A miniprotein binder against bacterial glutaminase

A leucine on a surface helix of bacterial glutaminase lay at the centre of this binding site, forming a hydrophobic patch with neighbouring valines and an isoleucine, rimmed by charged residues. The binder was a 67-residue miniprotein that presented four strands to it.

Target sequence: MKIGVLALQGAIKLHQAHLEALGAKYIEVTGEKHLKEIDGLILPGGESSVMLKLVDIVGLGTELKAFAKSKPVWGICAGAILMARSVSCPIQPSYNVIDISIQRNAYGRQLESTEQIIDGYYVSFIRAPRILMVGKNVSVMKNLNNDPIWVESGNLMVTTFHPEINNATPSPWHIHFAKKCKGGS

Starting binder: QHDPNITYYLVVILIKDAQGRDIYKIVELELHKITKTIRTRSERILISELDAVIKRYRPDKIVWVEN

The two are predicted to dock like this:
Amino acid sequence: MKIGVLALQGAIKLHQAHLEALGAKYIEVTGEKHLKEIDGLILPGGESSVMLKLVDIVGLGTELKAFAKSKPVWGICAGAILMARSVSCPIQPSYNVIDISIQRNAYGRQLESTEQIIDGYYVSFIRAPRILMVGKNVSVMKNLNNDPIWVESGNLMVTTFHPEINNATPSPWHIHFAKKCKGGS
Amino acid sequence: QHDPNITYYLVVILIKDAQGRDIYKIVELELHKITKTIRTRSERILISELDAVIKRYRPDKIVWVEN
Repeated sequence: MKIGVLALQGAIKLHQAHLEALGAKYIEVTGEKHLKEIDGLILPGGESSVMLKLVDIVGLGTELKAFAKSKPVWGICAGAILMARSVSCPIQPSYNVIDISIQRNAYGRQLESTEQIIDGYYVSFIRAPRILMVGKNVSVMKNLNNDPIWVESGNLMVTTFHPEINNATPSPWHIHFAKKCKGGS
Repeated sequence: QHDPNITYYLVVILIKDAQGRDIYKIVELELHKITKTIRTRSERILISELDAVIKRYRPDKIVWVEN
């Protein structure tokens, strides 16, 4: 099983140990040919505005959107922003592949990061975006303080937190995503 | 000293540092014209340092990103 991570900007390499602990092949995705090889894609944390621009420069936007229509995709933090239907604070383009409205970090600072235990596993919130609205076909898998932090729609999965930073590999979310990638859906 | 098969981009974003001051985040991006593979390197710099970075890196294109 081959799981790709969009390797343009952000927290990319931390996924390798999690994926390899599952017996999955870790693929760094920088172009269309990589998308044709993989069974599922992780859009990592980082700077969403930078990722959008880099995708545009390399000409990958159409292929990413098409991939998300038929294959598993997991957006983490900035990756969740890329997947959203609408993005605010400030307004930003997105791929509109999952029916959520999401608010970016208004201050653009990473002054605070917090660790939380979610389902018995330490995860990190690093100036995380806030999911404001979910569509009728979007399942909320987890809330924290009444905010959705993990949502799903079919083969698509979004977390506002970072399980990949925890080095106790594999994370429950990497396990869950790998199950989606096994073609059972 | 640039490879003629590579397009060198400098991507520049205005952001805030921990003290709320304006700084740049830059991404040095190398795009191979044939294989379409990329390499990137990011850093944060002072606004006053941008001209020195441009002179040193000598990008083919400078791309400003709105944040």

That leucine, target Leu54, initially lay under binder Val27 and Leu29, while binder Ile13 covered target Val50. Binder Thr40 and Asn67 hydrogen-bonded to the target's Leu8 backbone and Arg104, respectively. Each step made one binder mutation in the incumbent, the best design so far. All structures and outcomes here were predicted computationally, and none was checked by experiment.

1. Thr37Asp replaced a strand 3 threonine that only grazed target Thr30. The modelled interaction became much stronger, and the variant became the incumbent. Asp37 formed a salt bridge with target Lys33, while binder Val11 settled against target Leu54 and binder Leu29 against target Ile57 and Val58. Both the charge pairing and the closer packing probably contributed.

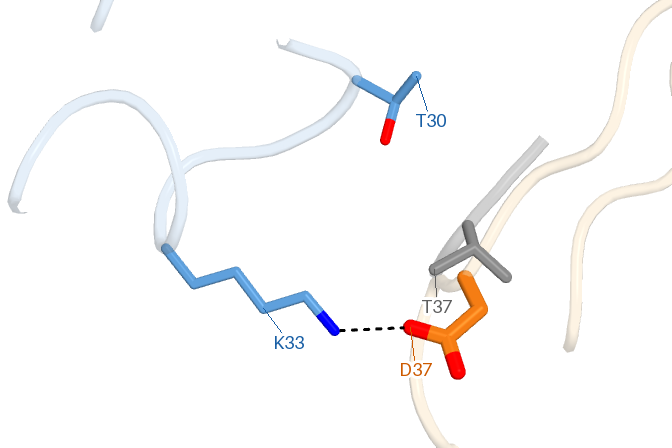
Thr37Asp near target Thr30 and Lys33, with the old side chain gray, the new one orange and target residues blue. In every panel, a dashed line is a polar contact in that particular model; the text goes by what most predictions agree on, which may be fewer bonds.

2. Ile38Val trimmed the adjacent side chain, which rested on target Thr30 and Val58. This strengthened the predicted interaction and was carried forward. Valine kept both partners, and binder Thr40 now packed against target Leu8, although binder Leu29 lost target Ile57. The smaller residue may have let the strand seat more comfortably.

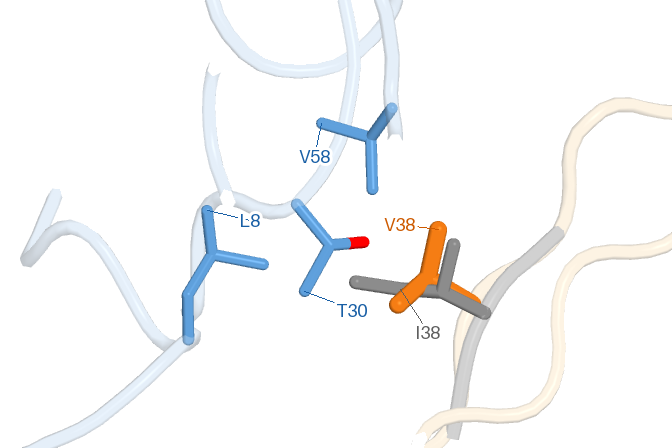
Ile38Val beside target Leu8, Thr30 and Val58.

3. Tyr9Glu put an acid in place of the strand 1 ring that lay against target Ile57. The modelled interaction weakened, so tyrosine stayed. Glutamate scarcely reached Ile57, and its charge was presumably a poor match for that nonpolar surface. Binder Val11 also lost target Leu54, and binder Leu29 traded target Val58 for Ile57.

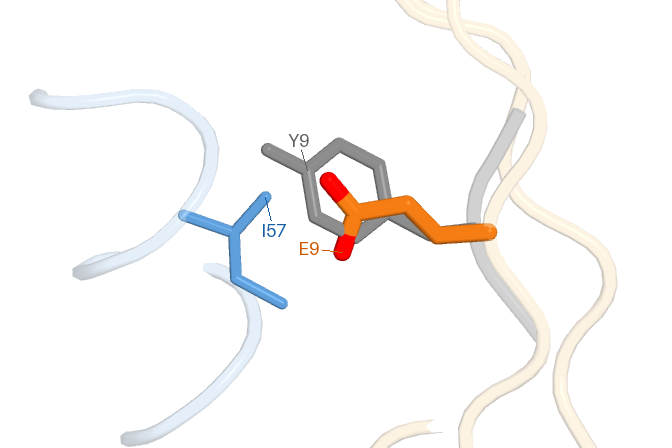
Tyr9Glu beside target Ile57.

4. Leu14Pro altered a strand 1 residue with no persistent target contact. The computed interaction came out weaker, and the mutation was dropped. Proline made no steady contact either. Binder Leu31 gained target Val58, but binder Thr40 lost its packing on target Leu8, and binder Asn67 its hydrogen bond to target Arg104. Lacking a backbone NH, proline probably distorted the sheet.

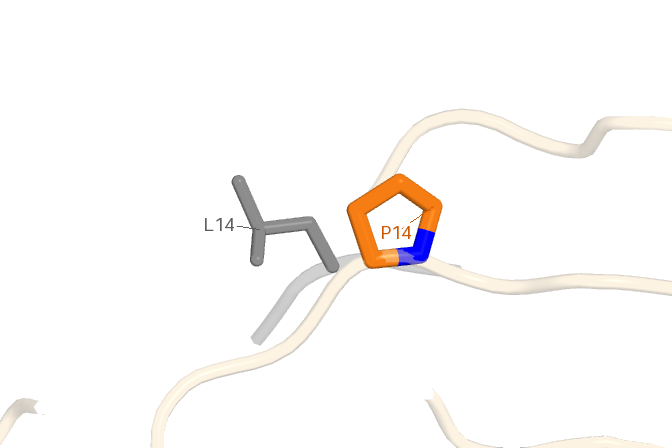
Leu14Pro, with no target residue near enough to draw.

5. Val38Met placed a longer, flexible side chain where valine met target Thr30 and Val58. The modelled interaction became much weaker, and valine was retained. No reliable bound arrangement emerged, so contacts could not explain the loss, but crowding would fit the earlier preference for valine over isoleucine.

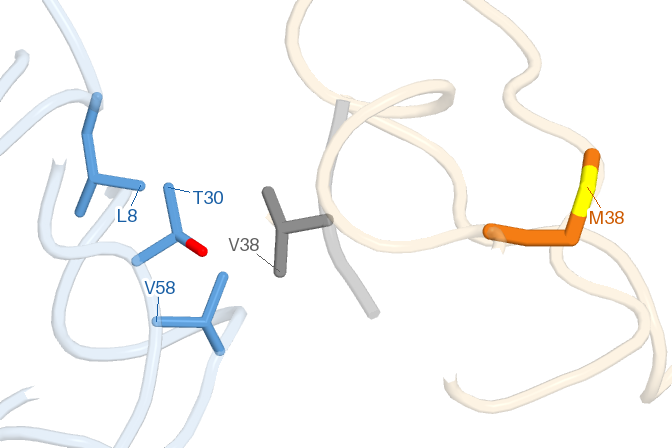
Val38Met laid onto the incumbent's pose, with target Leu8, Thr30 and Val58.

6. Asp17Ser removed a charge from a strand 1 position that had no lasting hold on the target. The predicted interaction weakened, leaving the incumbent in place. Serine likewise found no steady partner, and the contacts offered no explanation.

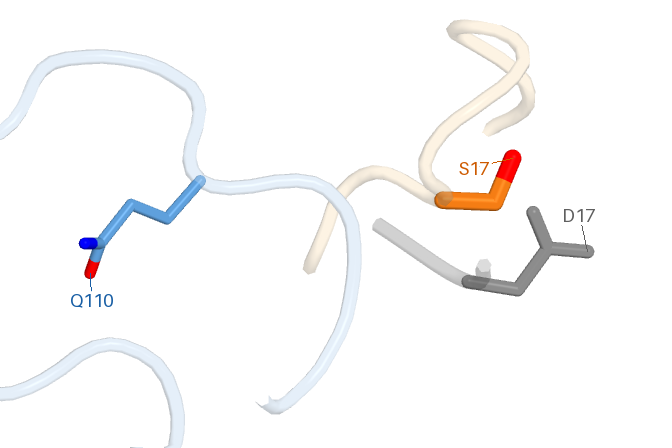
Asp17Ser near target Gln110.

7. Tyr9Val exchanged the ring on target Ile57 for a short, branched hydrophobe. The result was a much weaker modelled interaction, and the variant was discarded. Val9 made no stable contact. Although binder Leu29 and Val63 picked up target Ile57, binder Lys25 and Asn67 lost their links to target Glu47 and Arg104, respectively. Position 9 apparently needed reach, without which the binder may have shifted.

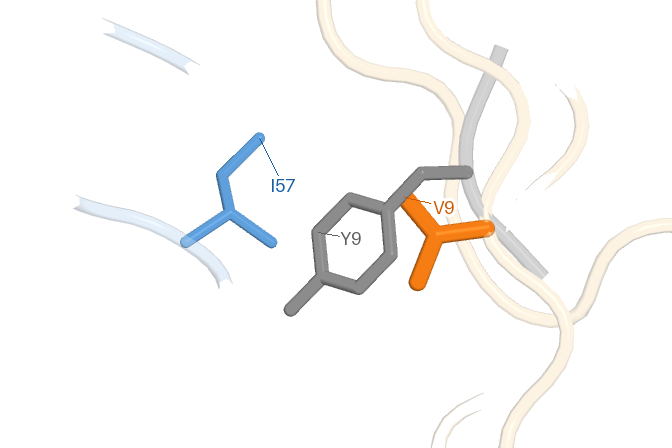
Tyr9Val beside target Ile57.

8. Val38His introduced a polar ring at the position touching target Thr30 and Val58. The computed interaction weakened sharply, so the incumbent stood. The variant could not be placed with confidence. As with methionine, excess bulk was a plausible cause, here perhaps compounded by the cost of burying polar atoms.

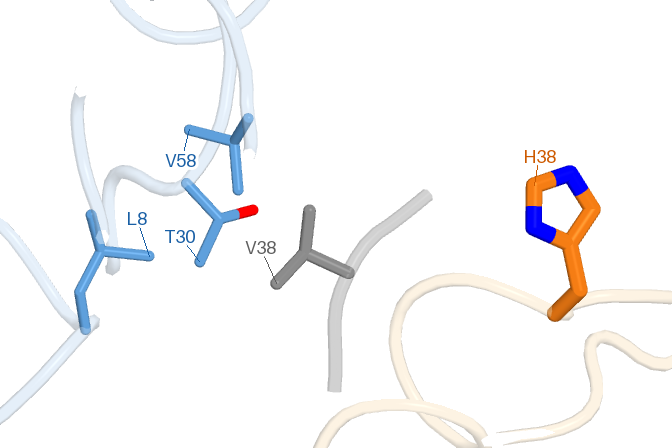
Val38His superimposed on the incumbent's pose, with target Leu8, Thr30 and Val58.

9. Leu31Met changed a strand 2 residue that merely brushed target Ile57 and Val58. The modelled interaction got weaker, and leucine stayed. Methionine did pack against target Val58, so the contacts did not account for the result; ordering a more flexible side chain may have cost more than it returned.

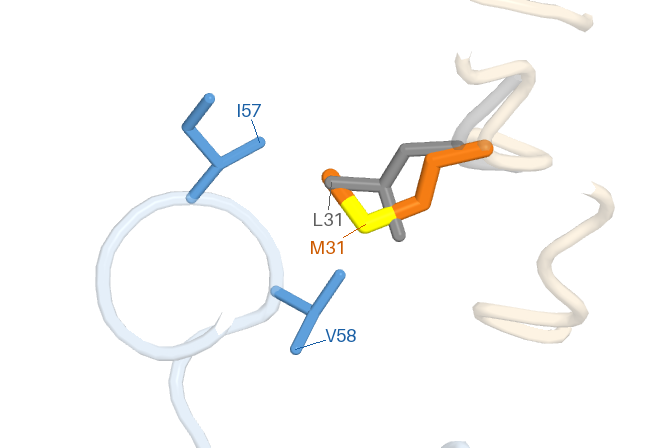
Leu31Met near target Ile57 and Val58.

10. Asp37Glu lengthened the acid paired with target Lys33 by a methylene group. The predicted interaction was about the same, and aspartate was kept. Glutamate made only glancing contact with that lysine, suggesting that a nearby negative charge might matter more than a precisely formed salt bridge.

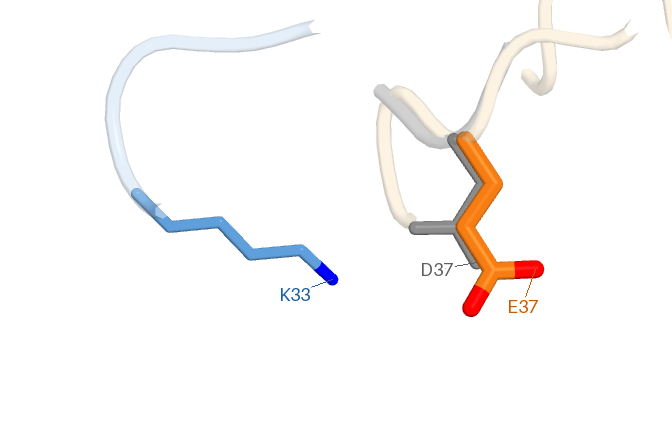
Asp37Glu beside target Lys33.

11. Tyr9Ala cut the side chain covering target Ile57 back to a methyl group. This made the modelled interaction far weaker and was not carried forward. There was no dependable pose to inspect, but the outcome fitted a need for reach: short alanine and valine both cost more than the longer glutamate.

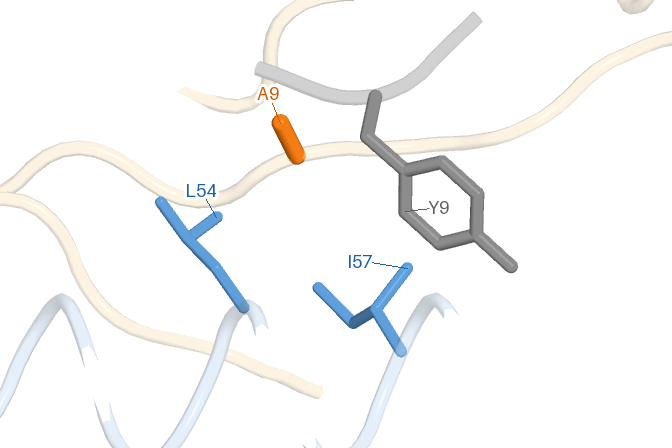
Tyr9Ala laid onto the incumbent's pose, with target Leu54 and Ile57.

12. Val63Met extended a strand 4 residue that leaned on target Lys53. The computed interaction held roughly level, and the incumbent remained. Methionine packed against target Ile57 instead, apparently exchanging one contact for another of similar worth.

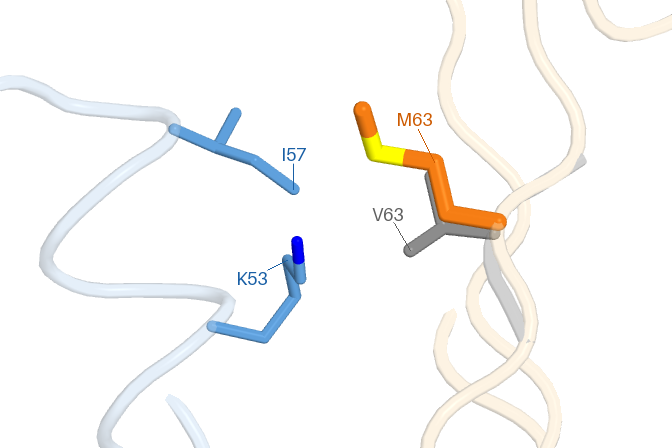
Val63Met near target Lys53 and Ile57.

13. Val65Arg put a long, positive side chain where the strand 4 valine nestled against target Ser49, Val50 and Lys53. A much weaker modelled interaction followed, and the mutation was rejected. No trustworthy pose was obtained. Arginine may have been too large for the space, or repelled by target Lys53 and Arg104.

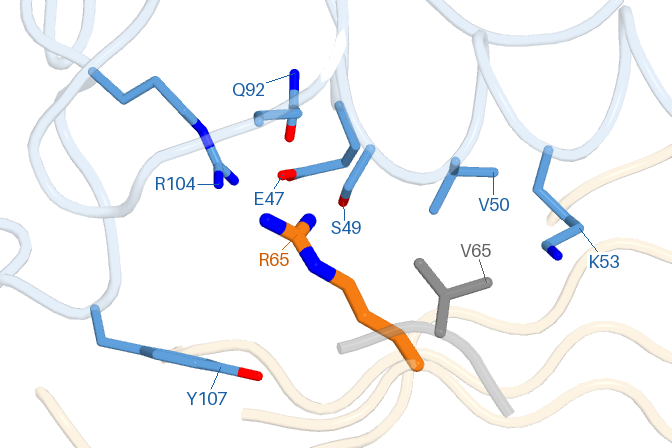
Val65Arg overlaid on the incumbent's pose, among target residues including Ser49, Val50, Lys53 and Arg104.

14. Lys25Leu replaced a strand 2 lysine that both packed against target Glu47 and formed a salt bridge with it. The modelled interaction grew stronger, making this the new incumbent. Leucine gave up the salt bridge but still lay against Glu47 and also reached target Gln9. Exposed ion pairs often yield little net energy, and covering the aliphatic parts of these polar side chains was probably worth more.

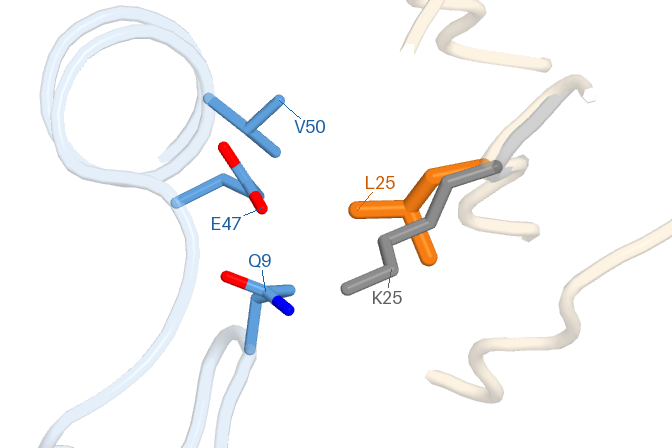
Lys25Leu with target Gln9, Glu47 and Val50.

15. Ala18Tyr added a ring at a loop position that just skimmed target Leu111. The predicted interaction was essentially unchanged, so alanine stayed. Tyrosine only grazed target Glu112, suggesting that this loop lay too far out for the added bulk to count.

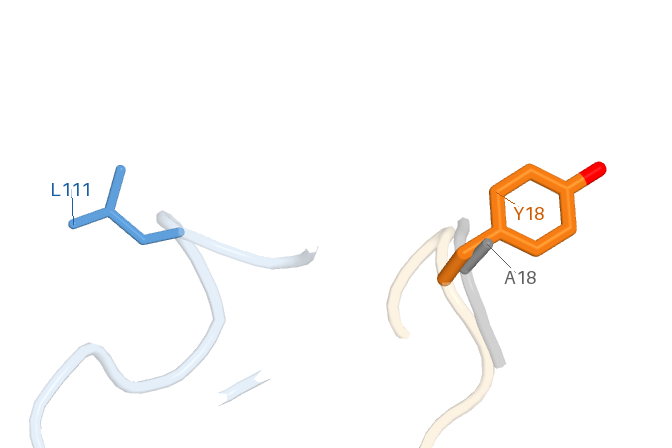
Ala18Tyr near target Leu111.

16. Val63Ile enlarged the residue on target Lys53 while preserving its branching. The modelled interaction showed no real change, and valine was retained. Isoleucine touched both target Lys53 and Ile57, but the extra contact seemed to add little at this tolerant position.

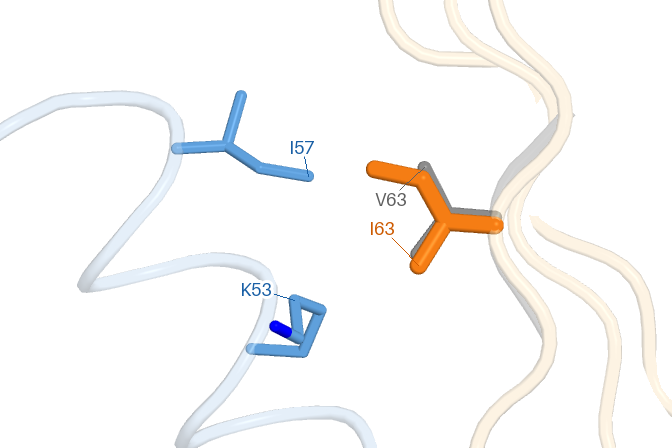
Val63Ile beside target Lys53 and Ile57.

17. Lys16Gln neutralized a strand 1 lysine that had touched target Arg109 in the starting design but had no steady partner in the incumbent. The computed interaction stayed about level, and the mutation was not kept. Glutamine also made no lasting contact, so the charge here probably mattered little.

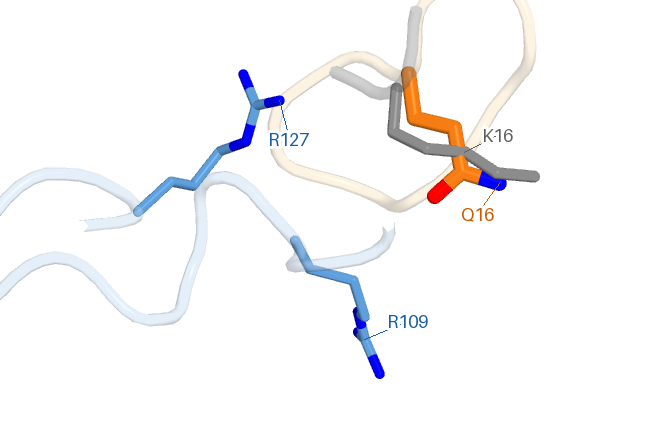
Lys16Gln near target Arg109 and Arg127.

The best design overall was the incumbent from step 14, carrying Thr37Asp, Ile38Val and Lys25Leu. Its modelled interaction was much stronger than that of the starting binder, and its interface was predicted with confidence.

Final binder: QHDPNITYYLVVILIKDAQGRDIYLIVELELHKITKDVRTRSERILISELDAVIKRYRPDKIVWVEN

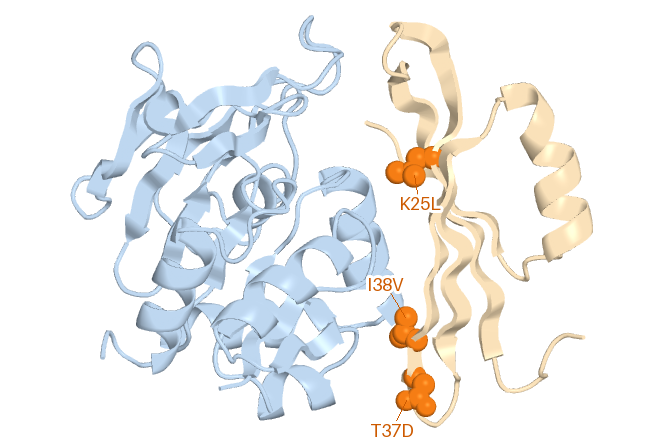
The whole final complex, with the target pale blue, the binder pale orange and the side chains that differ from the start as orange spheres.

The predictions favored a hydrophobic sheet face laid over the target's helix, with binder Val11, Ile13, Val27 and Leu29 covering target Val50, Leu54 and Val58. Binder position 9 did best with a large side chain, tyrosine, reaching target Ile57. Compact valines suited binder position 38, against target Thr30 and Val58, and position 65, against target Ser49, Val50 and Lys53.

Around that core, they favored an acid at binder position 37 near target Lys33, and leucine over lysine at binder position 25 against target Gln9 and Glu47. Hydrogen bonds ran from binder Thr40 to the target's Leu8 backbone, and from binder Asn67 to target Ser49 and Arg104. Binder position 63 accepted valine, isoleucine or methionine, and positions 16 and 18 were indifferent to the mutations tried.

The binder changes to avoid, by these predictions, were above all short side chains at position 9, bulk at 38 and arginine at 65, followed by glutamate at 9, proline at 14, serine at 17 and methionine at 31.